Target, a MerR family transcriptional regulator (possibly one domain of it): MYSISQVAEKLNIKPHTLRYYEQEGILESNRNHAGVRNYTEQQVKWLRFVLKLRETHMPVSSIQEYVKLLQEGEHTANKRLQLLEDHRASIQQQIRELQDTEQMLEKKVSTYKDMIGNEVHLSISSYIK

Starting nanobody: EVQLVESGGGLVRAGGSLRLSCAASLRTSSSGNIRMGWFRQDPGKEREFVAAIGRSNSRTSYPDSVKGRFTISKDNARNAVYLQMNNLKPEDTAVYYCAVIEINYGEFSQKYYWGQGTQVTVSS

The site was mostly helical. Target Trp46, Phe49, Tyr66 and Leu70 formed a hydrophobic patch, bordered by polar residues such as Glu28, Gln42, Lys45, Gln71 and Glu72. The nanobody's CDR3 covered the patch, with CDR1, CDR2 and framework Phe49 meeting its surroundings. Numbering runs sequentially along each chain, without an antibody scheme.

All structures and outcomes here were computed, and none was tested experimentally.

## Round 1: F108W

F108W, in CDR3, ranked worse than the starting sequence. Phe108 had rested against target Trp46, Phe49 and Tyr66, but with tryptophan the nanobody could not be placed reliably. The larger indole may not have fitted among those rings.

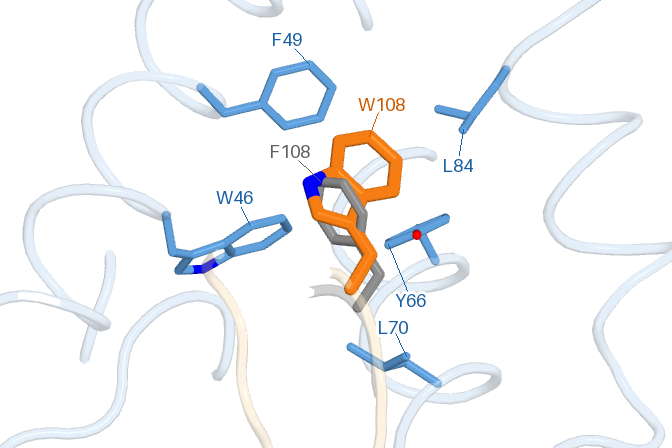
F108W near target Trp46, Phe49 and Tyr66, with the old side chain gray, the new one orange and target residues blue. The close-ups each come from a single predicted structure, whose polar contacts are dashed; the discussion ignores those that don't recur across predictions.

## Round 2: R59T/G106Y

R59T/G106Y also ranked worse, leaving the binding mode uncertain. Arg59 in CDR2 had hydrogen-bonded to the backbone of target Glu22 and Gln23, while Gly106 in CDR3 grazed target Gln42, Lys45 and Trp46. Threonine's shorter reach or tyrosine's bulk could have been responsible.

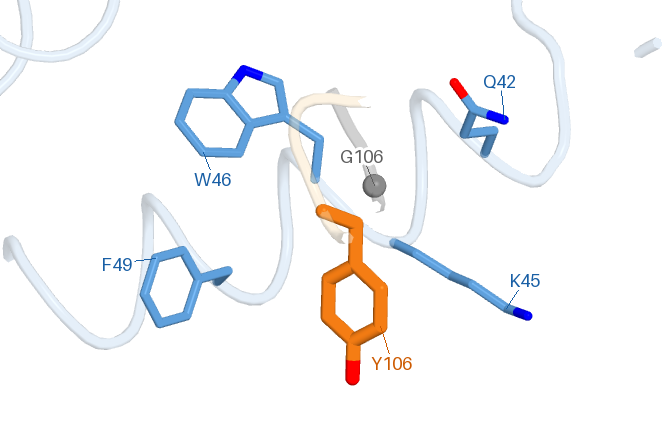
G106Y beside target Gln42, Lys45 and Trp46.

## Round 3: Y105W/Q110H

The CDR3 pair Y105W/Q110H ranked far better and became the parent sequence. Trp105 gave up tyrosine's hydrogen bonds to target Glu28 and Gln71, but lay against target Trp46, Val67, Leu70 and Gln71. His110 kept glutamine's bond to the target's Leu70 backbone and leaned on its Gly73 and Glu74. Binder Phe108 also reached target Leu70. Fuller burial of the hydrophobic patch plausibly helped, though neither edit was tested alone.

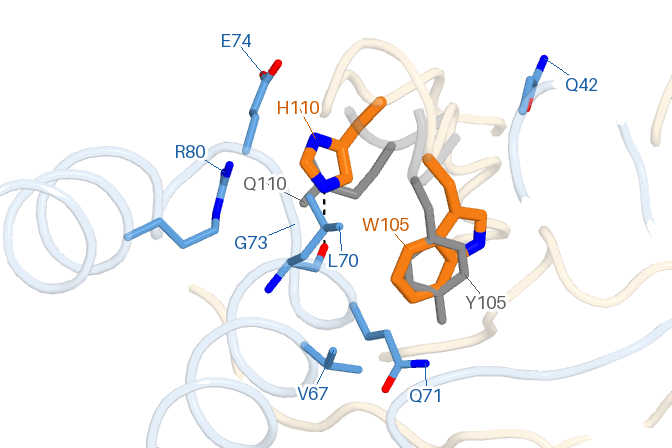
Y105W/Q110H with target Val67, Leu70, Gln71, Gly73 and Glu74.

## Round 4: N104Y/G106M

With N104Y/G106M, the design ranked worse. Tyr104 lost asparagine's contact with target Gln42. Met106 settled against target Lys45 and Trp46, but binder Glu107 lost its salt bridge to that lysine, and Phe108 left target Trp46 and Leu70. The added bulk seems to have displaced useful neighbors in CDR3.

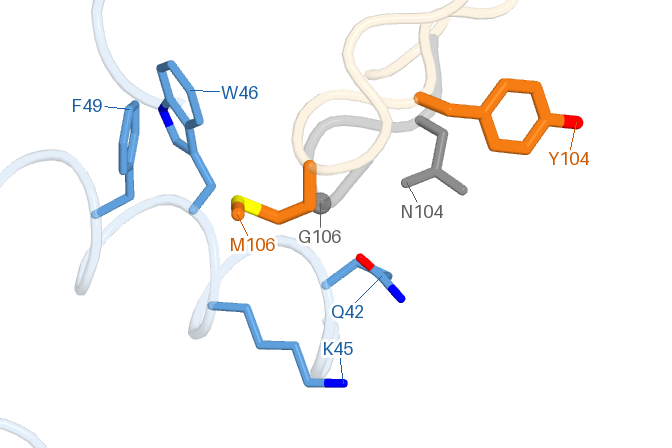
N104Y/G106M near target Gln42, Lys45 and Trp46.

## Round 5: R55W/H110Q

R55W/H110Q ranked far worse, and no dependable complex emerged. The edits removed Arg55 in CDR2, which had bonded to the backbone of target Ser29, and His110, which had sat by target Leu70, Gly73 and Glu74. Glutamine had been accommodated in the starting design, so its return alone was not an obvious explanation.

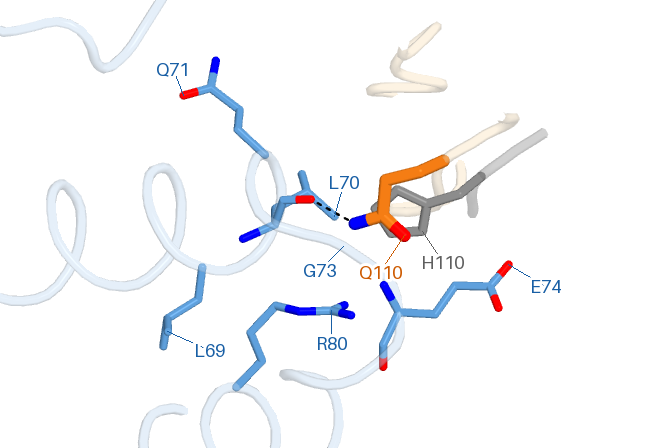
H110Q beside target Leu70, Gly73 and Glu74.

## Round 6: I103S

On its own, I103S in CDR3 ranked worse. Isoleucine had nestled against target Leu70 and Gln71, whereas serine hydrogen-bonded to the Leu70 backbone. The nanobody shifted, and its Gly32, Phe49 and Phe108 all lost contacts. The branched hydrophobic side chain probably braced the loop in a way the new bond could not.

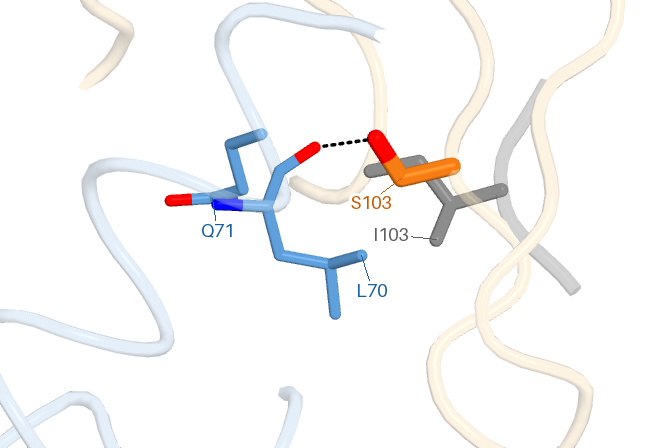
I103S next to target Leu70 and Gln71.

## Round 7: R35H/W105Q

R35H/W105Q ranked worse than the parent sequence. In CDR1, His35 traded arginine's salt bridge with target Glu28 for a hydrogen bond to target Gln71. Gln105 still met target Trp46 and Leu70, but no longer Val67 or Gln71. A slimmer, polar side chain likely covered the patch less well, although either edit could have contributed.

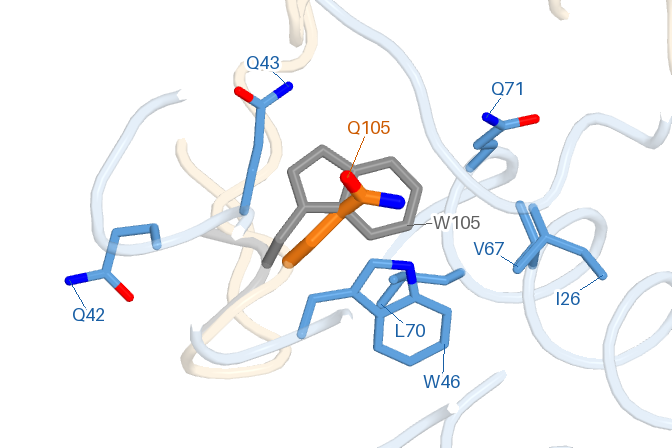
W105Q among target Trp46, Val67, Leu70 and Gln71.

## Round 8: R35K/S61V

The combination R35K/S61V ranked far worse. Arg35 had paired with target Glu28, and Ser61 in CDR2 had hydrogen-bonded to target Glu72, but the variant's position was too uncertain to read contacts from. Lysine preserves the charge, while valine has no hydroxyl to offer a carboxylate, making Val61 a reasonable but unproven suspect.

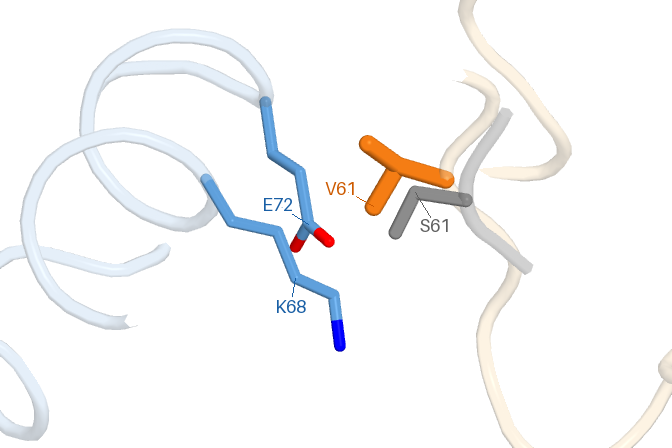
S61V, overlaid on the earlier pose, near target Lys68 and Glu72.

## Round 9: S61R/I103R

S61R/I103R likewise ranked far worse, with no trustworthy docking. Long, charged side chains replaced both the small serine at target Glu72 and the isoleucine at target Leu70 and Gln71. Arginine could in principle pair with the glutamate, but crowding there or a charge beside the leucine may have outweighed that.

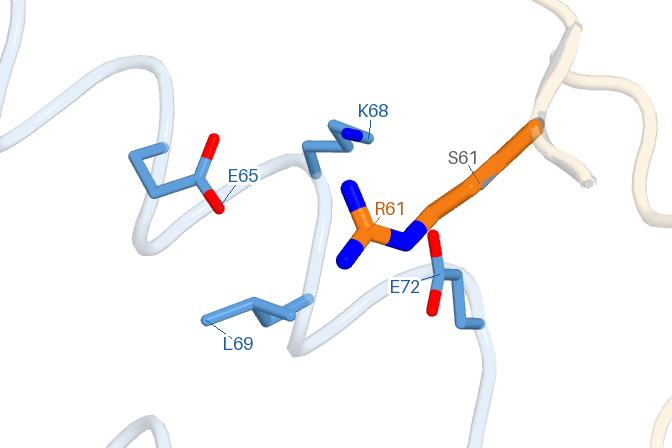
S61R, overlaid on the earlier pose, near target Glu65, Lys68 and Glu72.

## Round 10: A52G/F108M

A52G/F108M ranked about the same and was not kept. Position 52 in CDR2 made no lasting target contact either way. Met108 retained phenylalanine's contacts with target Trp46, Phe49 and Leu70 and added Tyr66, suggesting that a flexible hydrophobic chain could stand in for the ring.

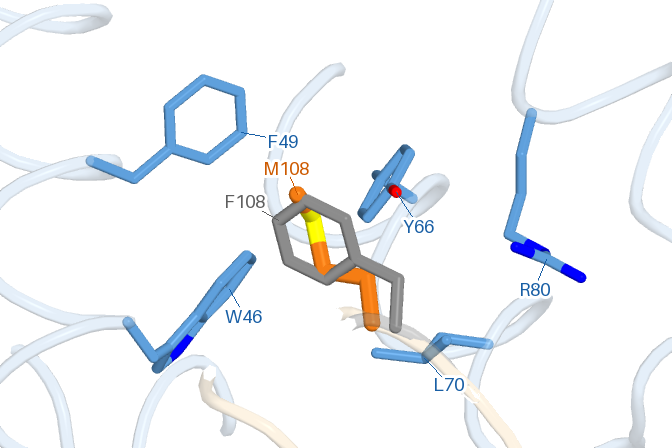
F108M among target Trp46, Phe49, Tyr66 and Leu70.

## Round 11: S31N/Y112Q

S31N/Y112Q left the ranking essentially unchanged, so the parent sequence stayed. Ser31 in CDR1 had only brushed target Asn30, and asparagine found no stable partner. In CDR3, Gln112 reproduced tyrosine's contact with target Glu74, including the backbone hydrogen bond, so the ring appeared dispensable.

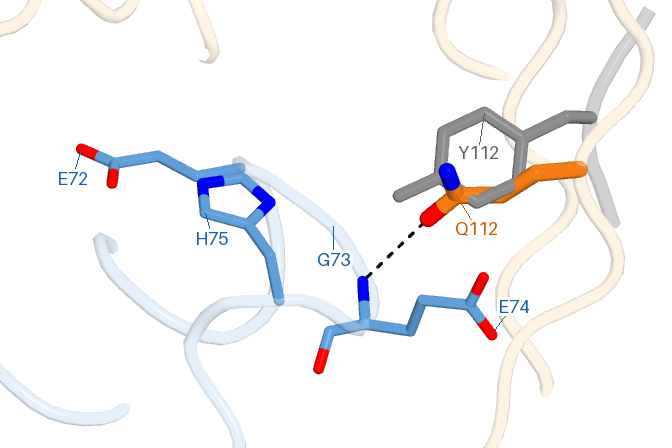
Y112Q beside target Gly73, Glu74 and His75.

## Round 12: R35T

R35T ranked better and was carried forward. Threonine gave up the salt bridge with target Glu28 and hydrogen-bonded to the backbone of target Gln71. Binder Asn57 now engaged both those residues, so removing the long arginine may have made room for CDR2. Losing a salt bridge can evidently be worthwhile when neighbors take over.

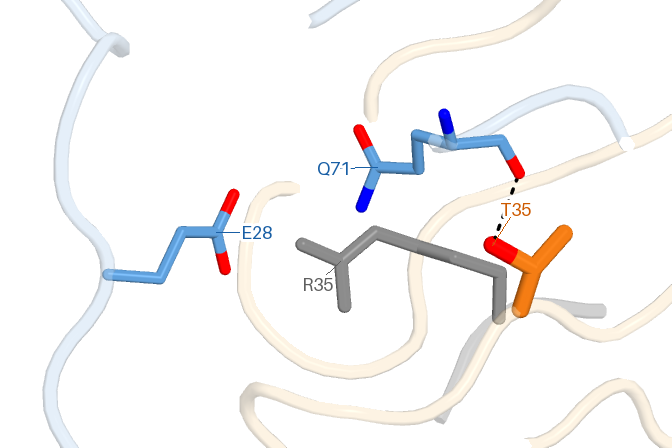
R35T with target Glu28 and Gln71.

## Round 13: R55W/N57S

The CDR2 pair R55W/N57S ranked better, giving a new parent sequence. Neither arginine nor tryptophan at 55 held a consistent target contact here. Ser57 kept asparagine's hydrogen bond to target Glu28 but dropped the one to Gln71. Binder Ser56 gained a bond to the target's Ser29 backbone, and binder Ser61 met target Lys68. The loop may have seated more closely, though the credit cannot be divided. Trp55, part of the round 5 setback, was tolerated in this setting.

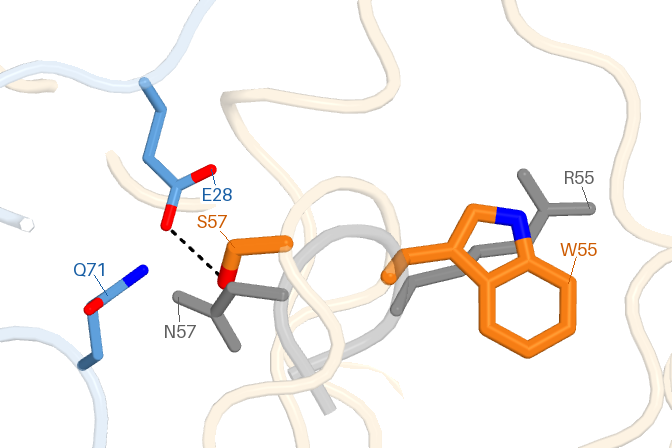
R55W/N57S with target Glu28 and Gln71.

## Round 14: S56E

S56E, in CDR2, ranked level with the parent sequence and was set aside. Glutamate exchanged serine's hydrogen bond to the target's Ser29 backbone for a salt bridge with target Arg31. The two polar interactions were apparently of similar value.

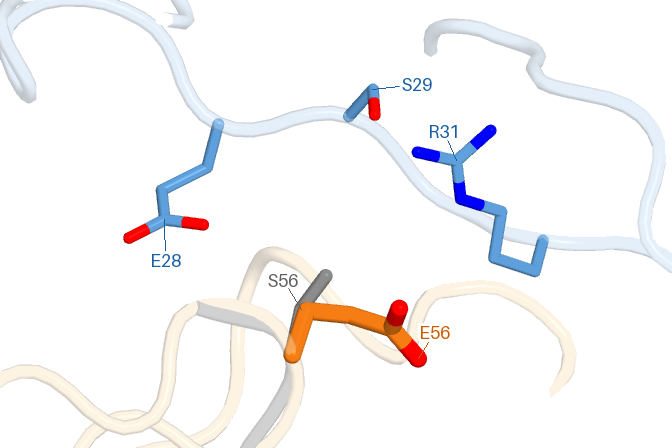
S56E near target Glu28, Ser29 and Arg31.

## Round 15: I103L/H110Y

I103L/H110Y ranked worse. Leu103 kept target Leu70 but lost Gln71. Tyr110 reached further than histidine, adding hydrogen bonds to target Arg80 and the Gly73 backbone. However, binder Asn33, Thr35 and Ser56 each lost a contact, so the local gain may have come at the expense of CDR1 and CDR2.

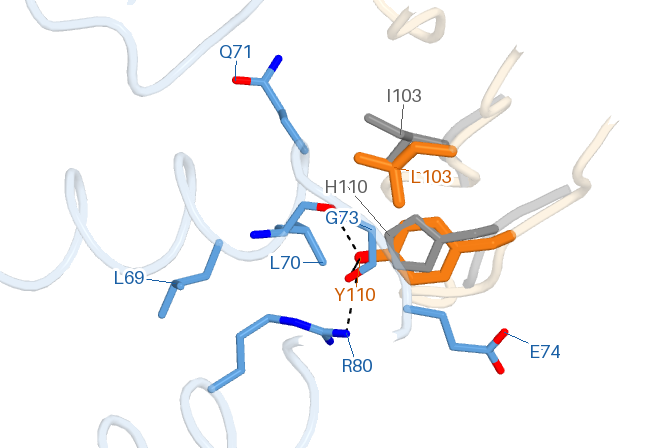
I103L/H110Y with target Leu70, Gln71, Gly73 and Arg80.

## Round 16: N104K

The single edit N104K ranked worse. Lysine scarcely met target Gln42, against which asparagine had rested. The backbone of binder Gly106 and Glu107 bonded to that glutamine instead, while binder Ser31, Ser57 and Arg59 lost contacts. As with tyrosine earlier, a larger residue seemed to suit this position poorly.

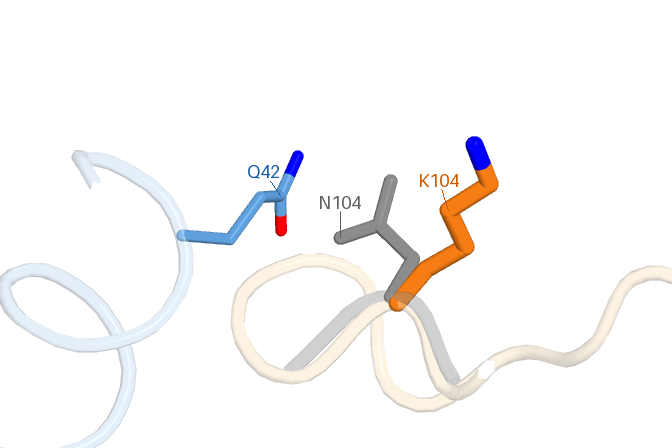
N104K next to target Gln42.

## Round 17: S29P/S30L

In CDR1, S29P/S30L ranked far worse. The two serines had only skimmed target Met1, Asn30 and their neighbors, and neither replacement held a contact. Binder Ser56 and Ser57 also lost their hydrogen bonds. Such light original contacts hardly explain the drop, though proline may have altered the loop's shape.

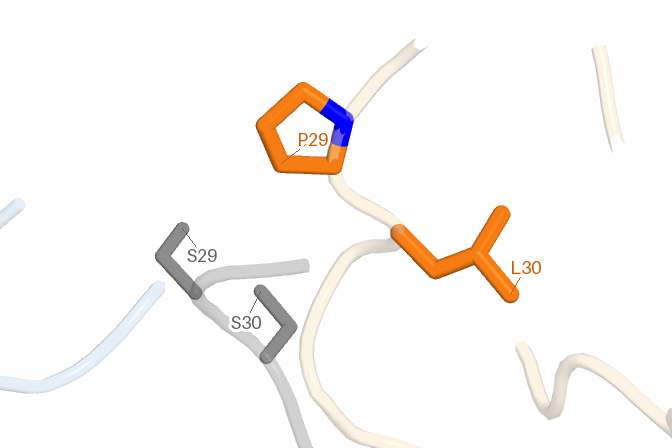
S29P/S30L, with the old binder overlaid on the new pose and no target residue close enough to draw.

## Round 18: Y112F

Y112F ranked worse, leaving the parent sequence in place. Phenylalanine still lay against target Glu74 but, lacking the hydroxyl, made no hydrogen bond to its backbone. Since glutamine had kept that bond without an overall penalty, the polar group probably mattered more than the ring.

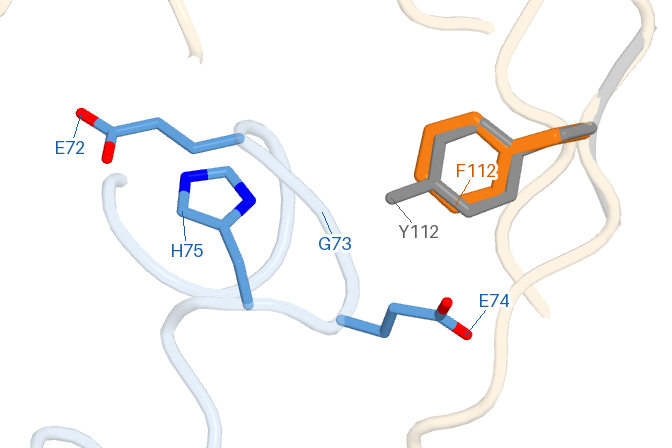
Y112F beside target Gly73, Glu74 and His75.

## The best design and what the target wants

The best design came from round 13 and carried R35T/R55W/N57S/Y105W/Q110H. It ranked far better than the start, with a confidently predicted interface.

Final sequence: EVQLVESGGGLVRAGGSLRLSCAASLRTSSSGNITMGWFRQDPGKEREFVAAIGWSSSRTSYPDSVKGRFTISKDNARNAVYLQMNNLKPEDTAVYYCAVIEINWGEFSHKYYWGQGTQVTVSS

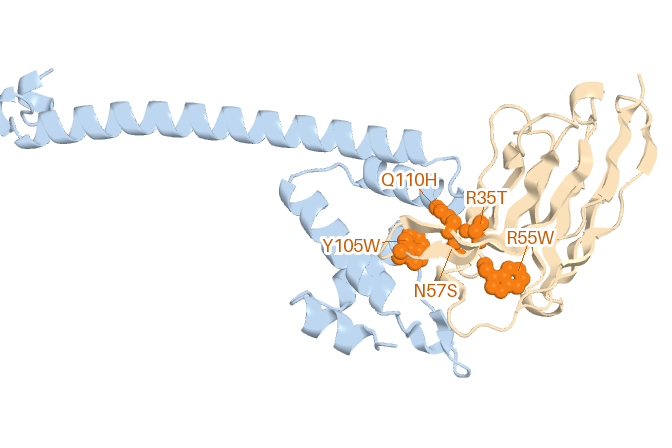
The final complex, with the target pale blue, the binder pale orange and side chains changed from the start shown as orange spheres.

The predictions favored a hydrophobic CDR3 core over target Trp46, Phe49, Val67 and Leu70: isoleucine at binder position 103, tryptophan at 105, and phenylalanine or perhaps methionine at 108. Histidine at 110, introduced together with Trp105, and a hydrogen-bonding side chain at 112 held the target backbone at Leu70 and Glu74.

Around that core, they favored mostly small polar binder residues: Thr35 at target Gln71, Ser57 at Glu28, Ser61 at Glu72 and Asn104 at Gln42. Binder Arg59 bonded to the target's Glu22 and Gln23 backbone, and binder Glu107 paired with target Lys45, though neither was tested alone.

On single-edit evidence, the binder changes to avoid were serine at 103, lysine at 104, tryptophan at 108 and phenylalanine at 112. Replacing binder Gly106, Ser61 or the serines at 29 and 30 also fared poorly, but only in paired edits. New local contacts were generally no advantage in the predictions when they cost the other loops their hold.